Student: The target is shikimate kinase from an unclassified Bacteroidota.

Target sequence: MNDNIFLIGYMGSGKTTLGLKIANQLNRKFIDLDQEIENREGKSITEIFETIGEEGFRKIERKYLLKVLEEKESIIALGGGTPCFFDNMELINKNNCTVYLKVSAFIIQQRLEKEVENRPILNNMTAPEMMEFIQQQIGEREKYYLKSNIINDGNSLNELIKIIQIN

Starting binder: MTFILKIFFEDKNGKIVEEEHELDAKDPKEAIRKQFKVFLKAGKKAKSNSMLDMFFYYLRDFLRRLRQ

Structure prediction before any mutation:
């Protein structure tokens, strides 16, 4: 029986929003790994990248991943890149439930555009370049995300929770 | 608005690249589009595929500053 549920997917897949809803419904603690890193380091992830680069950030990310793996009965949202480095996916899958929140690049772009304007941006973006970049990144990373125990593609919150509780 | 975007990445030859971009934009939407183009260009040069991650972290920080 898995103690924790890890939410996996690209940024814009809804990990934080859905994670909070799952945690509330299951009466479990919610942890956002990116937020945990920033809280514990006392600086933004941007500042970390600027001072020690990606390799340095991924080592710090793994440090805090190892700490959250000691949690019990928690819902944990990972950063989009977290599953793709070191043996992180293998480590998480050892004793925990993993859920890949699969959404299309189009939906990810729409969510990011909404976040940019704090309301929907319906008509006018440089959408082809952004879409292409998102599609490429998802394509290169999905092999890691597909190692998840559960792949959620269009299920409702209630359907997903039932699936999680069976596994 | 005018702001400085600093980026740090390893290129495909293993060289550490540090770039400083002074960006001038009439509104937040244009600022974000200009930031995206910087990261897209860097992504073509970078060894890893993490420049989209970097863009989203910078975007989040940029939006936080606007709300202050």

Tutor: Every structure and change in binding here is predicted, not measured.

Student: The first trial changes the binder's second helix: L to F at position 52 and D to E at position 61. What happens?

Tutor: Computed binding goes down. F52 touches the same target residues as leucine: Y10, F133, I134 and Q137. But E61 only grazes target S44 and T46, to which aspartate hydrogen-bonds. The longer acid may overshoot those hydroxyls, though either substitution could be responsible.

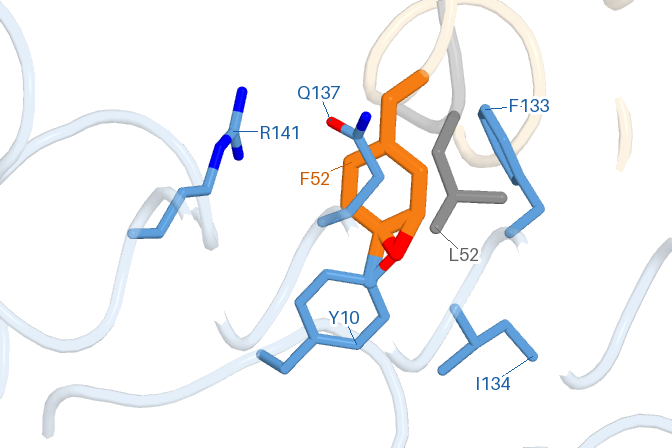
L to F at position 52 near target Y10, F133, I134 and Q137, with the old side chain gray, the new orange and target residues blue. Here and below, any dashes link polar atoms that lie close in one sampled model; some don't hold up in repeat predictions, and the text doesn't count them.

Student: What about F to R at position 36, in the first helix, with F to V at position 56, in the second?

Tutor: The pair is strongly disfavored by the calculation, and no reliable pose emerges. In the starting design, F36 rests against target E129, M130 and F133, and F56 against target Y10, M11 and L112. These largely nonpolar patches probably suit rings better than a charge or a small valine.

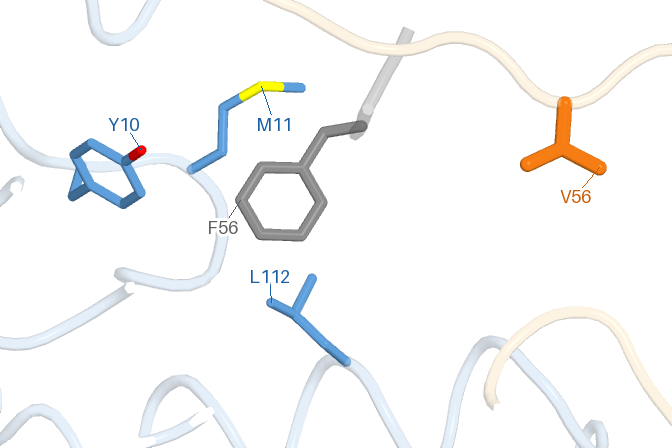
F to V at position 56, overlaid on the earlier pose, with target Y10, M11 and L112.

Student: And S to D at position 48, in a loop, with D to S at position 53, in the second helix?

Tutor: That makes a poorer predicted binder. D48 loses serine's hydrogen bond to target E54. S53 gains one to E54 but gives up salt bridges to target R58 and R141, a likely costly trade.

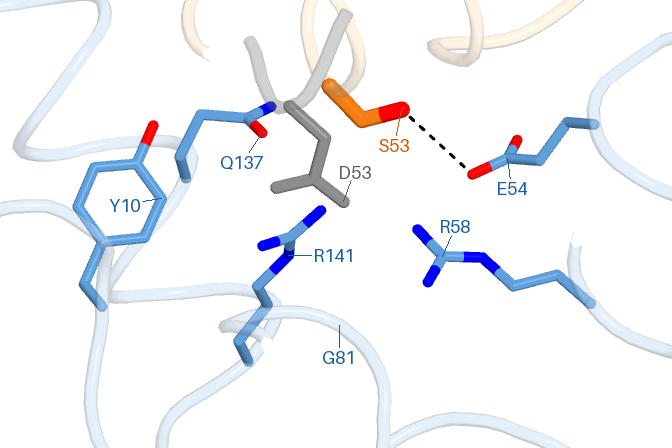
D to S at position 53, with target E54, R58 and R141.

Student: Suppose we try F to Y at position 36 and L to V at position 40, both in the first helix.

Tutor: This is predicted to impair binding. Y36 hydrogen-bonds to the backbone of target M130, but both positions lose their packing against target E129 and F133. Valine seems too short to reach them. Binder K37 also loses its salt bridge to E129.

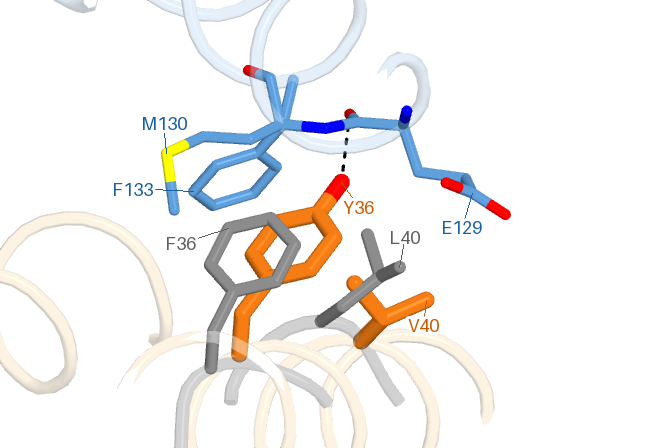
F to Y at position 36 and L to V at position 40, with target E129, M130 and F133.

Student: What if F to Y at position 36 comes with L to I at position 52?

Tutor: Computed binding again goes down. Y36 keeps only target M130, while I52, branching closer to the backbone, loses target I134. Thinner hydrophobic packing is a plausible cause, but neither substitution is tested alone.

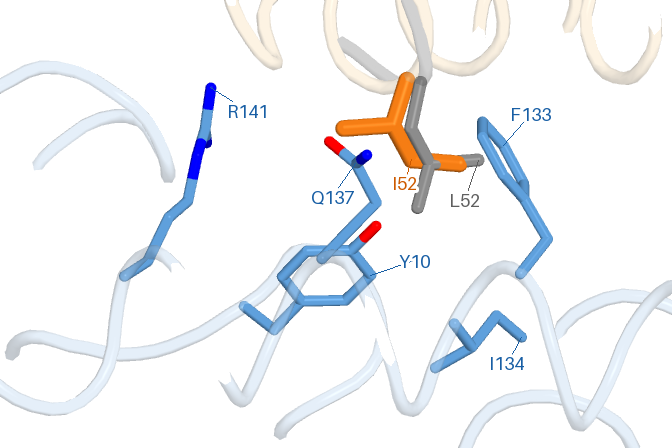
L to I at position 52, with target Y10, F133, I134 and Q137.

Student: How about F to I at position 8, in the first strand, and D to E at position 53?

Tutor: Computed binding goes up, and both substitutions enter the current lead. I8 touches target G53, as phenylalanine does. E53 keeps the salt bridges to target R58 and R141 and adds a hydrogen bond to the backbone of target G81. Its extra reach may help, though I8 could contribute too.

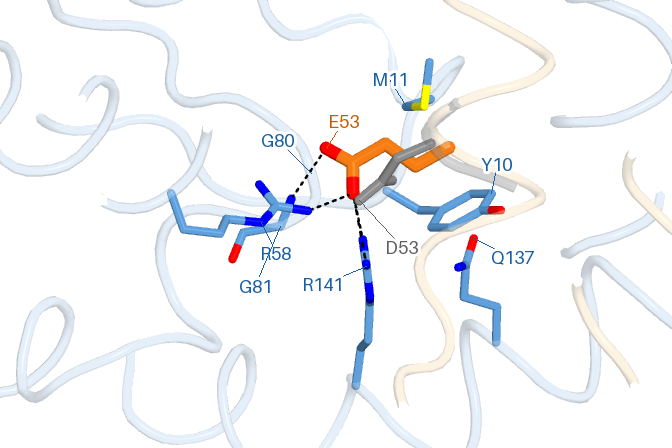
D to E at position 53, with target R58, G81 and R141.

Student: From that lead, what about K to R at position 6, in the first strand, and L to R at position 59, in the second helix?

Tutor: The calculation strongly disfavors them and finds no dependable pose. In the current lead, K6 lies against target E50, and L59 just brushes target V116. Those modest contacts don't explain so large a drop.

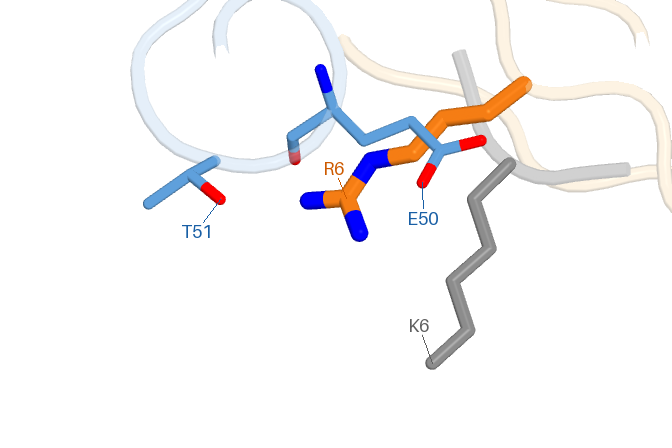
K to R at position 6, overlaid on the earlier pose, with target E50 and T51.

Student: Next is Y to H at position 58 with D to F at position 61, both in the second helix.

Tutor: The result is a poorer predicted binder. H58 still hydrogen-bonds to target E50 and gains a backbone hydrogen bond with target T46, but no longer packs against E50. F61 lies against target S44, T46 and E47, removing a charge near target E38 but forfeiting aspartate's hydrogen bonds to S44 and T46. Those bonds may matter more than the repulsion.

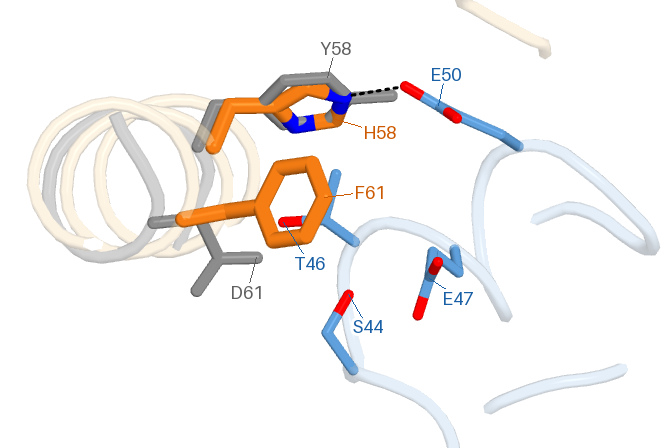
Y to H at position 58 and D to F at position 61, with target S44, T46, E47 and E50.

Student: And I to N at position 8, with K to R at position 37 in the first helix?

Tutor: They are predicted to improve binding, and both join the current lead. N8 keeps target G53 and adds contact with target E50, whose polarity may suit an amide. R37 loses lysine's salt bridge to target E129 and only skims target M125, so that bridge appears dispensable. Meanwhile binder I32 gains packing against target V116, and binder R33 against M125. Neither substitution can be credited alone.

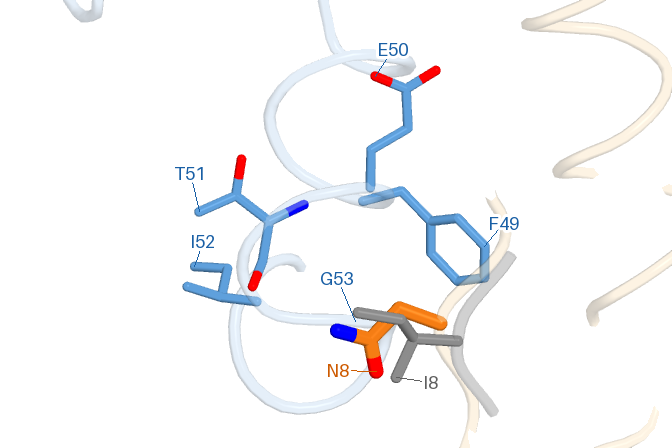
I to N at position 8, with target E50 and G53.

Student: What follows from N to P at position 8 and Y to F at position 58?

Tutor: Predicted binding falls sharply, with no trustworthy pose. In the current lead, both positions touch target E50, and Y58 also meets target T46 and F49. Proline may distort the strand, while phenylalanine lacks the hydroxyl that could bond to E50.

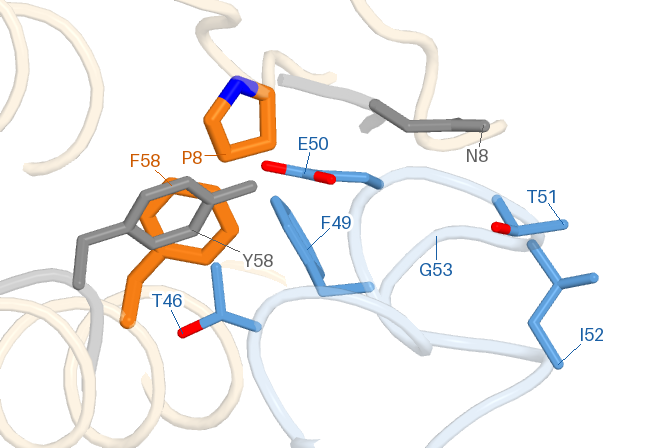
N to P at position 8 and Y to F at position 58, overlaid on the earlier pose, with target T46, F49, E50 and G53.

Student: Take F to A at position 9, in the first strand, and F to I at position 55, in the second helix.

Tutor: This is a far poorer predicted binder, and its placement is uncertain. Neither phenylalanine consistently touches the target, so the contacts offer no explanation. The rings may support the binder's own fold.

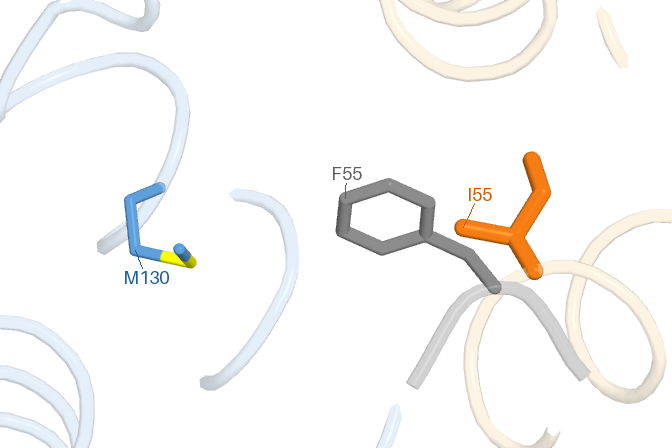
F to I at position 55, with target M130.

Student: What about N to S at position 8 and Y to D at position 58?

Tutor: Computed binding goes down steeply. S8 loses target E50 and G53. D58 loses target F49 and E50 and scarcely reaches target T46. Both side chains are smaller, and aspartate brings negative charge toward an acidic patch, which probably adds to the cost.

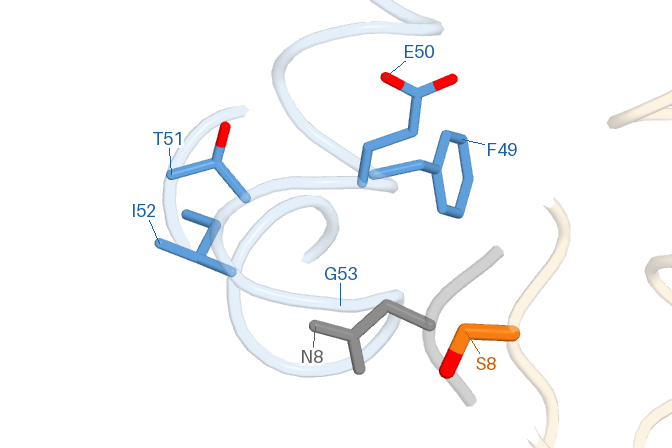
N to S at position 8, with target E50 and G53.

Student: Then F to Y at position 36, with M to D at position 51 in the second helix?

Tutor: They are predicted to impair binding severely, leaving no convincing pose. In the current lead, F36 contacts target M130 and F133, and M51 contacts target F49. Both substitutions add polarity against hydrophobic partners, and burying aspartate would likely be especially costly.

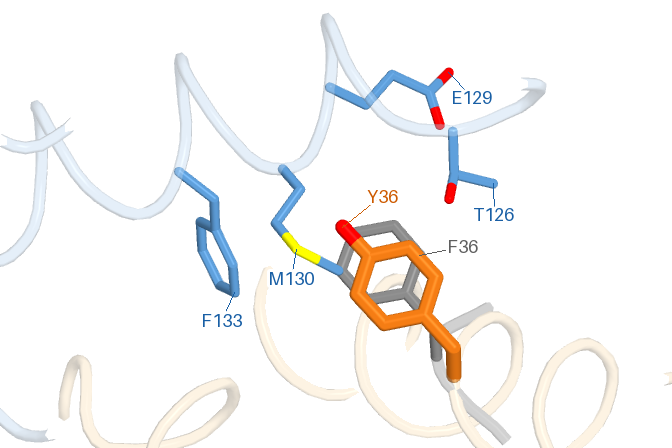
F to Y at position 36, with target E129, M130 and F133.

Student: How do N to R at loop position 49 and Y to I at position 58 fare?

Tutor: They are heavily disfavored by the calculation. Where asparagine simply touches target E140, R49 forms a salt bridge with it and hydrogen bonds with target Q136 and Q137. But I58 keeps only target T46, losing F49 and E50, and binder K6 and N8 also lose E50. The new polar contacts apparently cannot make up for that packing.

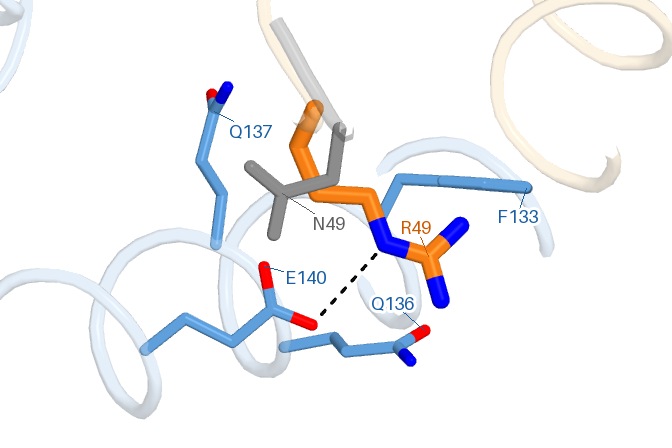
N to R at position 49, with target Q136, Q137 and E140.

Student: And L to R at position 40, with M to W at position 54 in the second helix?

Tutor: Computed binding drops greatly, and no pose is reliable. In the current lead, L40 meets target E129 and F133, while M54 fits against target F49 and F57. Tryptophan may be too bulky there, and arginine may replace leucine's packing poorly despite the nearby acid.

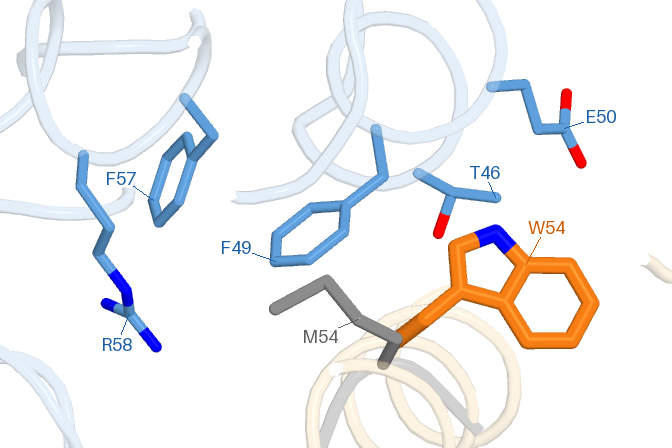
M to W at position 54, with target F49 and F57.

Student: What about N to P at position 8 with N to D at position 49?

Tutor: This makes a much poorer predicted binder. P8 trades target G53 for F49 while keeping E50, and binder K6 loses E50. D49 gives up packing against target E140 but gains a salt bridge to target R141 and a backbone hydrogen bond with target Q137. The contacts don't clearly account for the drop; a proline-strained strand is one possibility.

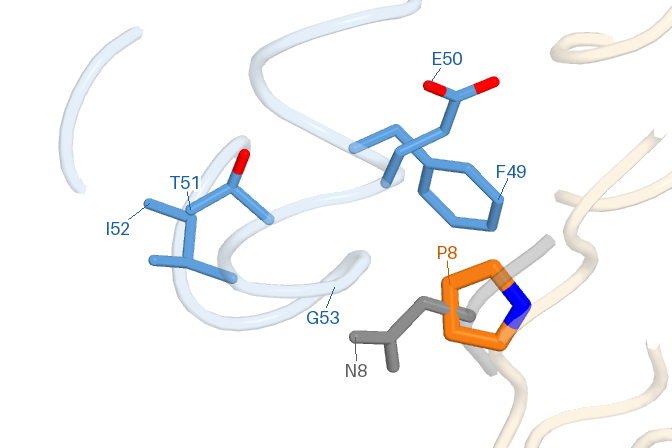
N to P at position 8, with target F49, E50 and G53.

Student: Which design comes out best overall?

Tutor: The one carrying F to N at position 8, K to R at position 37 and D to E at position 53. It is a far better predicted binder than the start, with a confidently modelled interface.

Final binder: MTFILKINFEDKNGKIVEEEHELDAKDPKEAIRKQFRVFLKAGKKAKSNSMLEMFFYYLRDFLRRLRQ

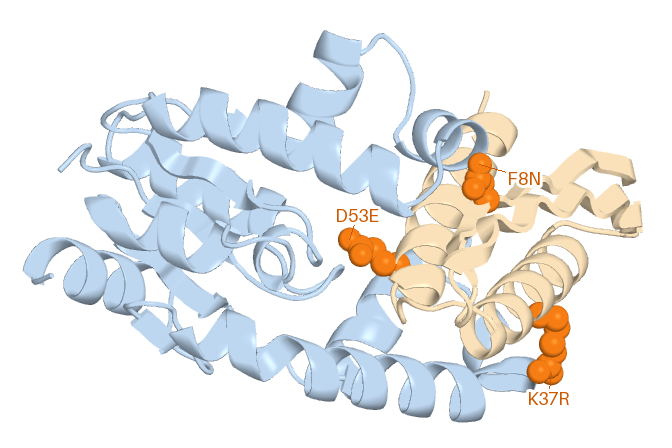
The whole final complex, with the target pale blue, the binder pale orange and side chains that differ from the start as orange spheres.

Student: So what does this target want from a binder?

Tutor: The predictions favor an interface carried mainly by the second helix, though paired substitutions leave individual preferences tentative. Hydrophobic binder residues cover the target's nonpolar patches: F36, L40 and L52 around target F133, M51 and M54 against target F49, and F56 against target Y10, M11 and L112. Binder Y58 spans target T46, F49 and E50, with binder N8 also meeting E50.

For polar contacts, they favor glutamate at position 53, reaching target R58, R141 and G81, aspartate at 61 for target S44 and T46, and serine at 48 for target E54. Binder Y57 and R60 pair with target D34 and E38, but neither is varied.

The predictions argue against adding charge or changing size at the hydrophobic positions, tyrosine at 36, proline at 8, and replacing Y58. They also favor keeping binder F9 and F55, even without steady target contacts.